# Designing a minibinder for a bacterial head-tail adaptor protein

Target, the head-tail adaptor protein: MYYLRPGNLYKDFVIEPLMAEKSTTGRAATKYDTESRQLLRGVLSDASPEVIERFSQNAHPVTHQIVQRGKPKAKDGDRLILENRAYYVEGVDPLGNLGLYTLYYVQQREDTHNGN

Starting minibinder: MSEEELEEILKKFEEELEEIVKRLKEEGVDDPEEIADVVDDFFEQKQKKYNDPAVMRLFVRVFIMVAKLLQ

Structure prediction before any mutation:
């Protein structure tokens, strides 16, 4: 197993899974597991113009891409937290069958979130 | 940095990394984890050299290329 020292390439995102718990009072608010300690080491990049255009007709525009080594650790609907920034997973591409890299299409939102 | 400069850098990254992957295969290295270790080290060195967000965007394109070459 290759160990990378922390640096500017890979950053540690906290995975906050979208919770499946249903509300008892109608349309439930979206909730995330903010107590998660699961990490995703990823390379963060602005989305390319081609990616922005590809997602431009979706309800949720993509602003960034994240490349993770290995098979997917997060799924559509999860959010990834880096410092005070939240990146919402809008798409997951395992880049073929080898499980070498996973590409996430994400939307950065300027939402403030507490570490609750 | 101009778009022409970025495309030239991208082409150089693709050529250098493709050669590295080819050499690894000739040496009998076919474990995706070992190949990914070499690819990550390559990008860490390039990040130190350029230190430019536009160059970082090129890394995603090259990651995709590596995944396709190994298919």
């Amino acid at each position: 197993m290759y160990y990378l020292r922390p640096g500017n390439l890979y950053k540690d995102f906290v995975i906050e899974p979208l919770m499946a718990e249903k509300s008892t009072t109608g349309r439930a608010a979206t909730k995330y597991d903010t107590e998660s300690r699961q990490l995703l080491r990823g390379v963060l990049s602005d989305a390319s113009p081609e990616v922005i255009e590809r997602f431009s007709q979706n309800a949720h525009p993509v602003t960034h891409q994240i490349v993770q080594r290995g098979k997917p650790k997060a799924k559509d609907g999860d959010r990834l937290i880096l410092e005070n920034r939240a990146y919402y997973v809008e798409g997951v591409d395992p880049l073929g069958n080898l499980g070498l890299y996973t590409l996430y299409y994400v939307q950065q939102r300027e939402d403030t979130h507490n570490g609750n | 940095m101009s778009e022409e400069e970025l495309e030239e850098i991208l082409k150089k990254f693709e050529e250098e990394l493709e050669e590295i992957v080819k050499r690894l295969k000739e040496e009998g290295v076919d474990d995706p984890e070992e190949i990914a270790d070499v690819v990550d080290d390559f990008f860490e060195q390039k990040q130190k050299k350029y230190n430019d967000p536009a160059v970082m965007r090129l890394f995603v394109r090259v990651f995709i290329m590596v995944a396709k070459l190994l298919q």

All structures and binding outcomes here are computed predictions, not measurements.

## Design 1

How do mutations E33Q and Q47R, in the binder's second helix, affect the starting design?

Result: Predicted binding is essentially unchanged, so the starting design stays. Q33 replaces a salt bridge to target R69 with a hydrogen bond. R47 lies against target N8 and L9 but lacks glutamine's hydrogen bonds to their backbone.

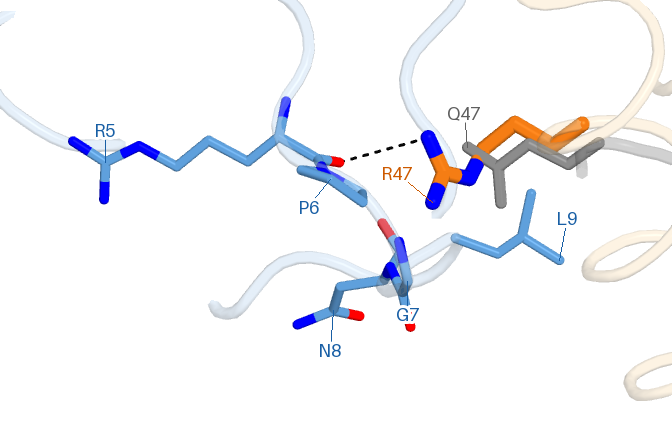
Q47R near target N8 and L9, with the old side chain gray, the new one orange and target residues blue. These views use one predicted model apiece and draw its polar contacts as dashes; a bond that most other predictions lack is treated as absent in the text.

## Design 2

What does L58V do in the third helix?

Result: It brings a large predicted gain and becomes the best design so far. Neither side chain steadily touches the target, so the effect is probably indirect. Elsewhere, binder P32 now meets target L98, and binder A36 gains packing and a backbone hydrogen bond with target Y101.

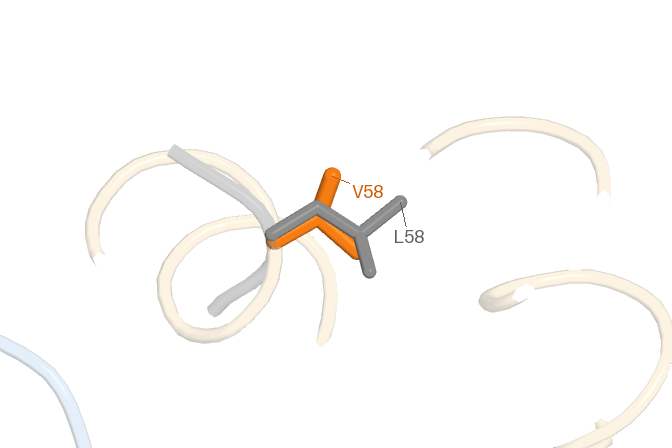
L58V, with no target residue close enough to draw.

## Design 3

With V58 in place, how does Q47G fare?

Result: This is a predicted loss. Glutamine hydrogen-bonds to the backbone of target N8 and L9, whereas glycine only grazes N8. Glycine's flexibility may also loosen the second helix.

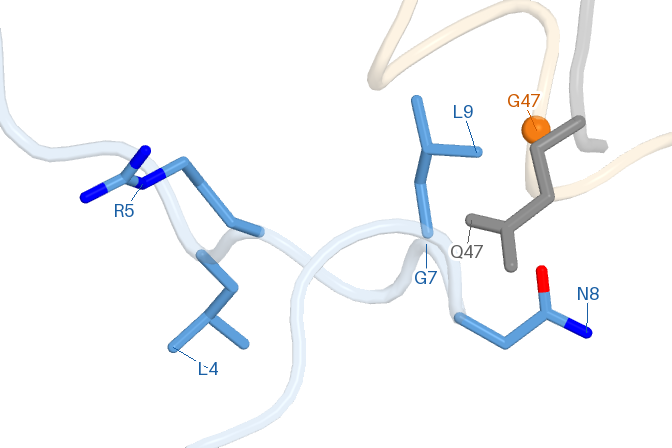
Q47G beside target N8 and L9.

## Design 4

What happens when Q47R accompanies N51G, in a loop, and R61K, in the third helix?

Result: A large predicted loss follows. The binder shifts, and R47 still touches target L9 but without glutamine's hydrogen bonds. Positions 51 and 61 make little contact before or after, and no single mutation can be blamed.

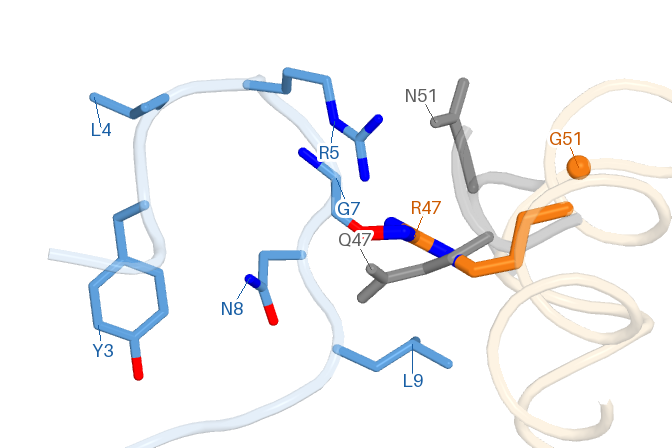
Q47R and N51G, with target residues including N8 and L9.

## Design 5

How do the second-helix mutations A36I and D37E perform?

Result: They give a large predicted loss. I36 touches target L100 in place of Y101, while E37 loses aspartate's salt bridge to target R69 despite keeping its charge. Binder E33 also lets go of R69, suggesting that larger side chains disturb this patch.

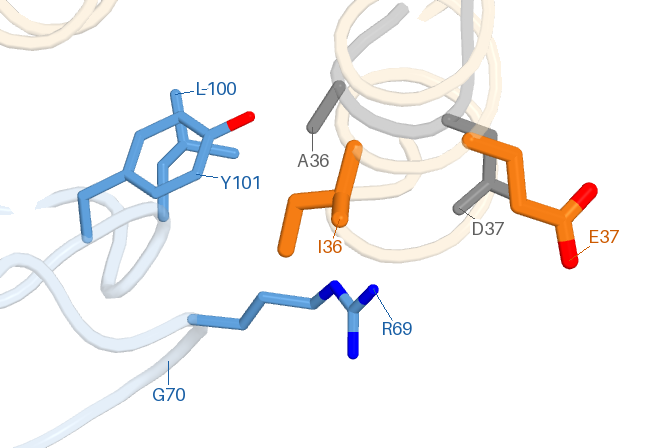
A36I and D37E near target R69, L100 and Y101.

## Design 6

What is the effect of M56E in the third helix?

Result: The predicted loss is large. Methionine rests against target S45, which glutamate hardly reaches. A negative charge may be poorly suited to this strand, beside hydrophobic target V43 and L44.

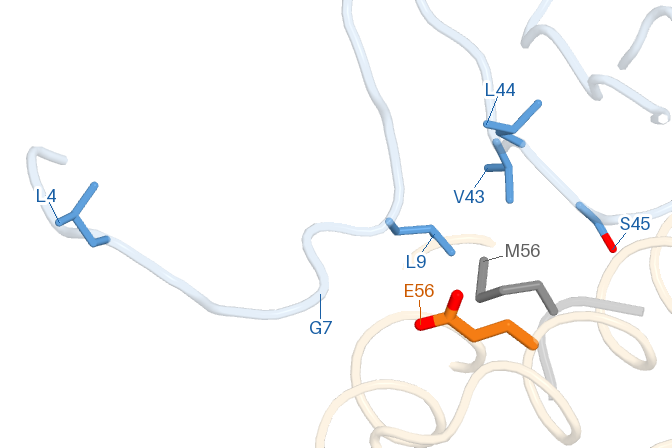
M56E beside target V43, L44 and S45.

## Design 7

How does Q47R fare alongside A67S in the third helix?

Result: A predicted gain makes this the best design so far. R47 only brushes target N8, giving up glutamine's hydrogen bonds, while S67 keeps alanine's contact with target L95. Binder V39 newly touches target Y101. These contacts do not clearly explain the gain, and both mutations carry forward.

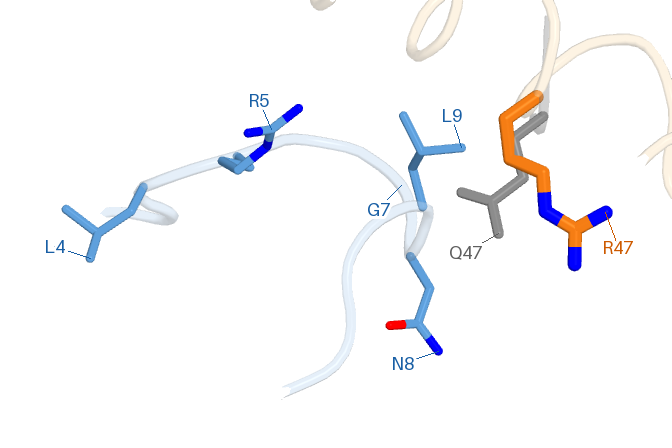
Q47R near target G7, N8 and L9.

## Design 8

What does the larger aromatic ring of F63W do in the third helix?

Result: There is no appreciable predicted change, and F63 stays. Tryptophan keeps phenylalanine's contacts with target V43, V67 and Y101 and adds L9. This hydrophobic patch seems to accept either ring.

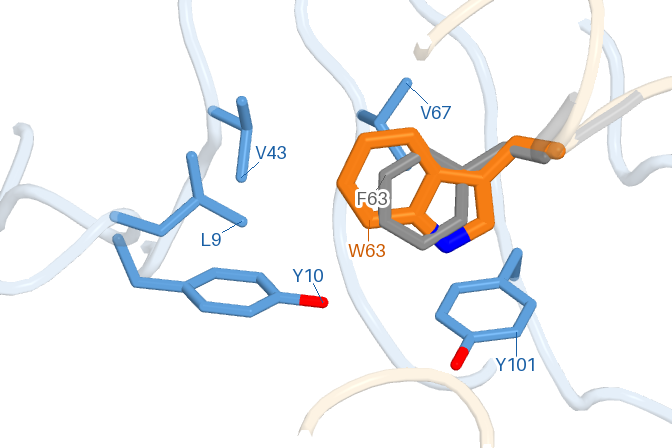
F63W among target L9, Y10, V43, V67 and Y101.

## Design 9

What about I64F, one position along?

Result: It produces a large predicted loss. Isoleucine sits against target L103, whereas phenylalanine meets L95 instead. Both are hydrophobic, so the shape of the side chain probably matters here.

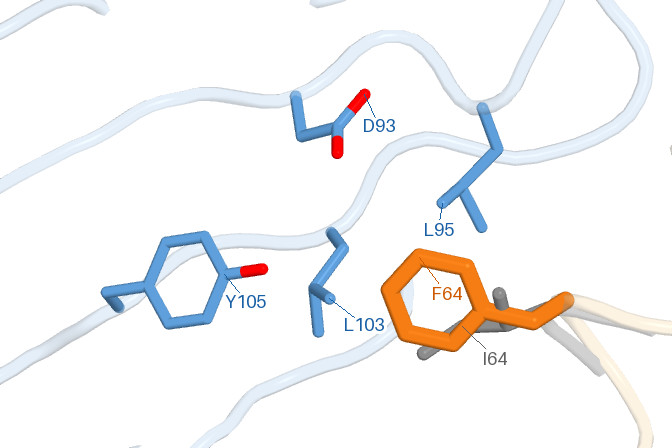
I64F near target L95 and L103.

## Design 10

How does A36E affect the second helix's fit?

Result: The outcome is a large predicted loss. E36 forms a salt bridge with target R69, but binder E33 loses its bonds to that arginine, and hydrogen bonds from binder positions 36 and 40 to target Y101 disappear. As with isoleucine, the extra bulk may displace useful neighbors.

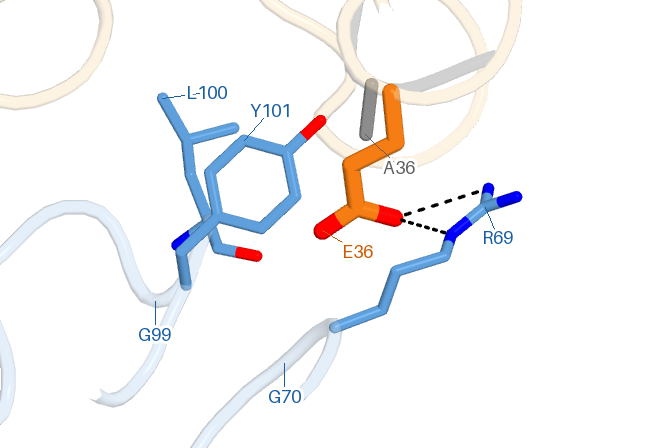
A36E beside target R69, L100 and Y101.

## Design 11

What follows from S67H, late in the third helix?

Result: Binding shows a predicted loss. Histidine keeps serine's contact with target L95 and reaches L98, but binder Q71 leaves target G96 and binder P32 leaves target L100. The ring may crowd this target loop.

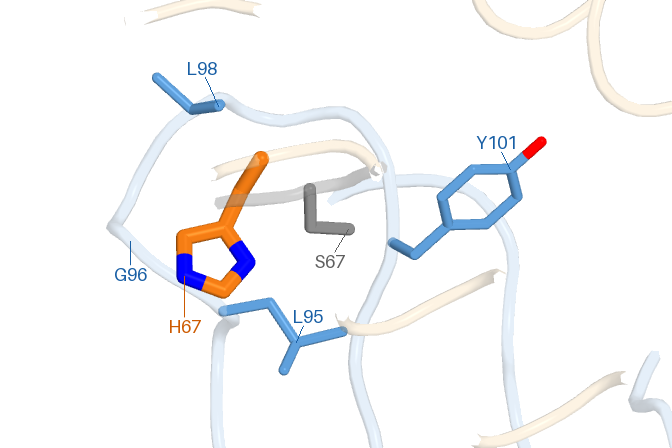
S67H near target L95, G96 and L98.

## Design 12

How does the binder respond to D37Q in the second helix with F59W and L70G in the third?

Result: Together they cause a large predicted loss, and the binder cannot be placed reliably. Beforehand, D37 pairs with target R69, F59 touches target L9 and L70 touches target L100. Altering any of these could contribute.

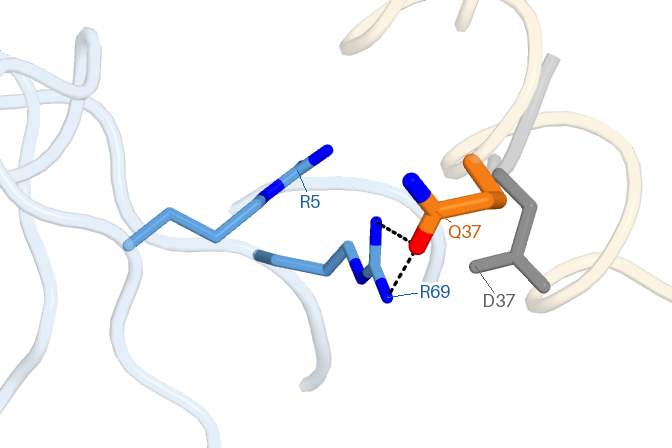
D37Q with target R5 and R69.

## Design 13

What does E33V do early in the second helix?

Result: It gives a predicted loss. The backbone hydrogen bond to target R69 survives, but the salt bridge goes. Since glutamine can still hydrogen-bond to R69 and is tolerated in design 1, side-chain polarity may matter more than charge.

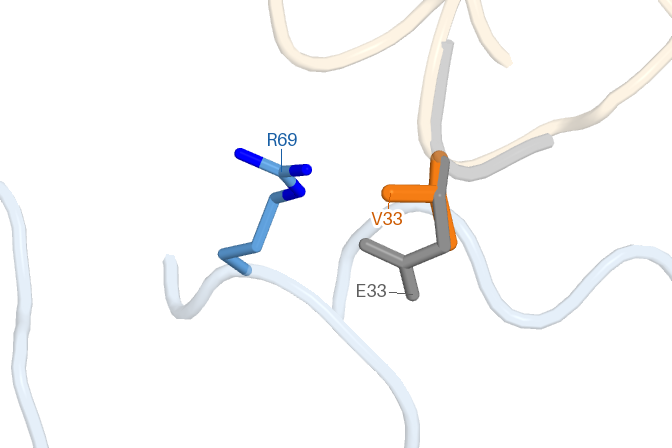
E33V beside target R69.

## Design 14

How do D40E and E44A in the second helix combine with M56N in the third?

Result: The combination is a predicted gain and becomes the best design so far. E40 keeps aspartate's bonds to target Y10, R69 and Y101 and adds packing against Y101. A44 largely gives up contact with target L9, which binder R47 now touches. N56 retains contact with target S45, reaches V43 and hydrogen-bonds to the backbone of L44. The closer fit at 40 and 56 may help, but neither is tested alone.

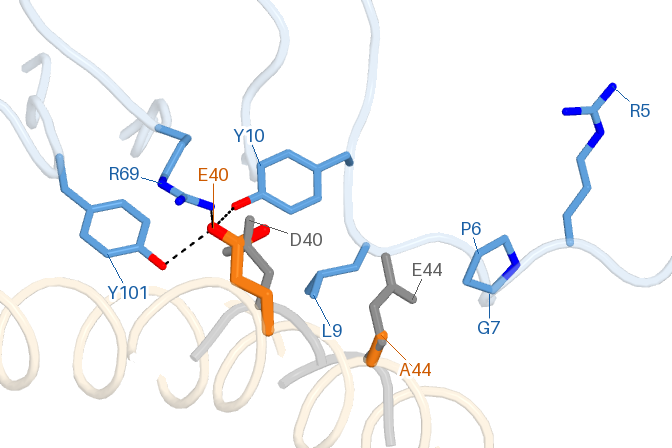
D40E and E44A near target L9, Y10, R69 and Y101.

## Design 15

What happens with A44P in the second helix plus N56D and F59Y in the third?

Result: A large predicted loss emerges. D56 loses asparagine's contact with target V43 and its hydrogen bond to L44, consistent with this site disfavoring acids. P44 and Y59 both touch target L9, though proline may distort its helix. Their separate effects are unknown.

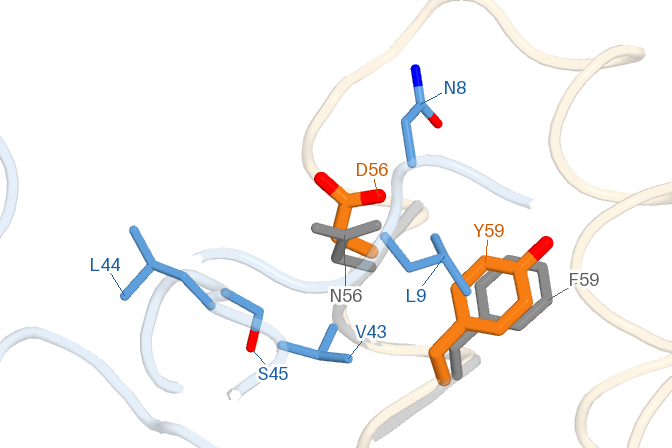
N56D and F59Y near target L9, V43, L44 and S45.

## Design 16

How do R47L and S67T fare with Q71E at the binder's C-terminus?

Result: This set brings a large predicted loss. L47 loses arginine's contact with target L9, while T67 stays against target L95. At position 71, the hydrogen bond moves from the backbone of target L95 to that of N97. Any of the mutations could be responsible.

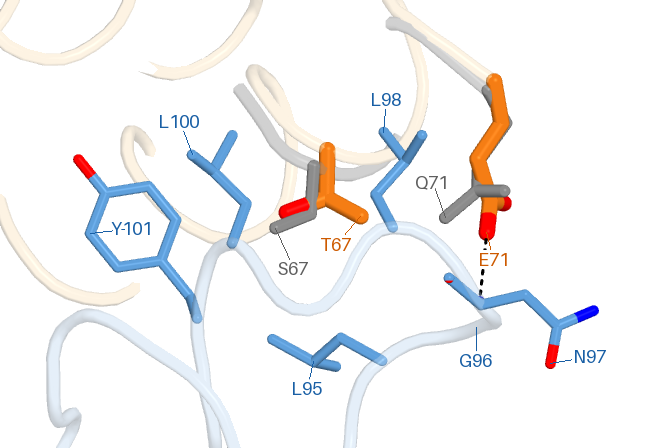
Q71E and S67T beside target L95, N97 and L98.

## Design 17

What comes of A36L and E40H in the second helix together with Q71L?

Result: The predicted loss is large, and no dependable binding arrangement is found. The mutations enlarge position 36 next to target L100 and Y101, remove the acid paired with target R69, and make the terminal side chain nonpolar. Their contributions cannot be separated.

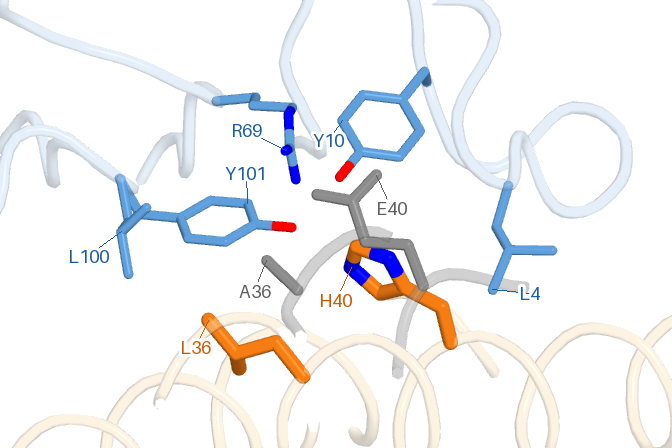
E40H and A36L with target Y10, R69, L100 and Y101.

## Design 18

How do the second-helix mutations A36P and D37L fare?

Result: They lead to a large predicted loss. P36 keeps alanine's contacts with target L100 and Y101 and adds R69, but may kink the helix. L37 touches target R69 without aspartate's salt bridge, and binder E33 loses its backbone hydrogen bond there.

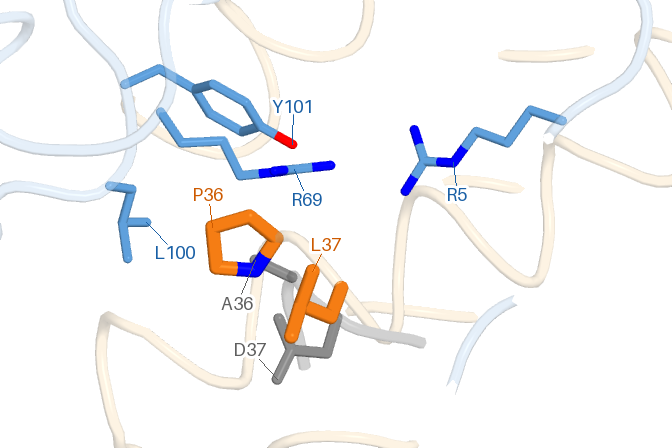
A36P and D37L near target R69, L100 and Y101.

## What the predictions favor

Design 14 is the best overall, carrying D40E, E44A, Q47R, M56N, L58V and A67S. It shows a large predicted gain over the start, with a confidently modelled interface.

Final sequence: MSEEELEEILKKFEEELEEIVKRLKEEGVDDPEEIADVVEDFFAQKRKKYNDPAVNRVFVRVFIMVSKLLQ

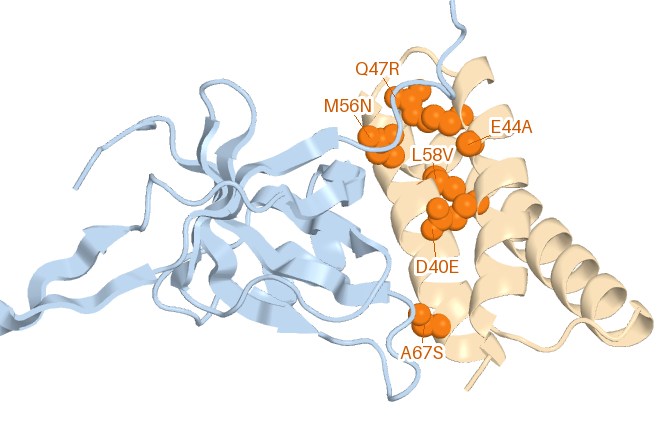
The final complex, with the target pale blue, the binder pale orange and side chains that differ from the start as orange spheres.

On the binder's second helix, the predictions favor acidic residues at 33, 37 and 40 around target R69, with E40 also hydrogen-bonding to target Y10 and Y101. Position 36 does best as a small alanine against target L100 and Y101.

The third helix supplies hydrophobic packing: binder F59 on target L9, V60 and F63 on target V43 and V67, and I64 on target L95 and L103. The predictions favor an aromatic ring at 63, a neutral side chain such as asparagine at 56, and a small one at 67, with binder Q71 hydrogen-bonding to the backbone of target L95. Valine is favored over leucine at 58, even without steady target contact.

The changes to avoid are valine at 33, bulk at 36 or 67, glycine at 47, acids at 56 and phenylalanine at 64. Prolines within the second helix also look unfavorable, though they appear only alongside other mutations.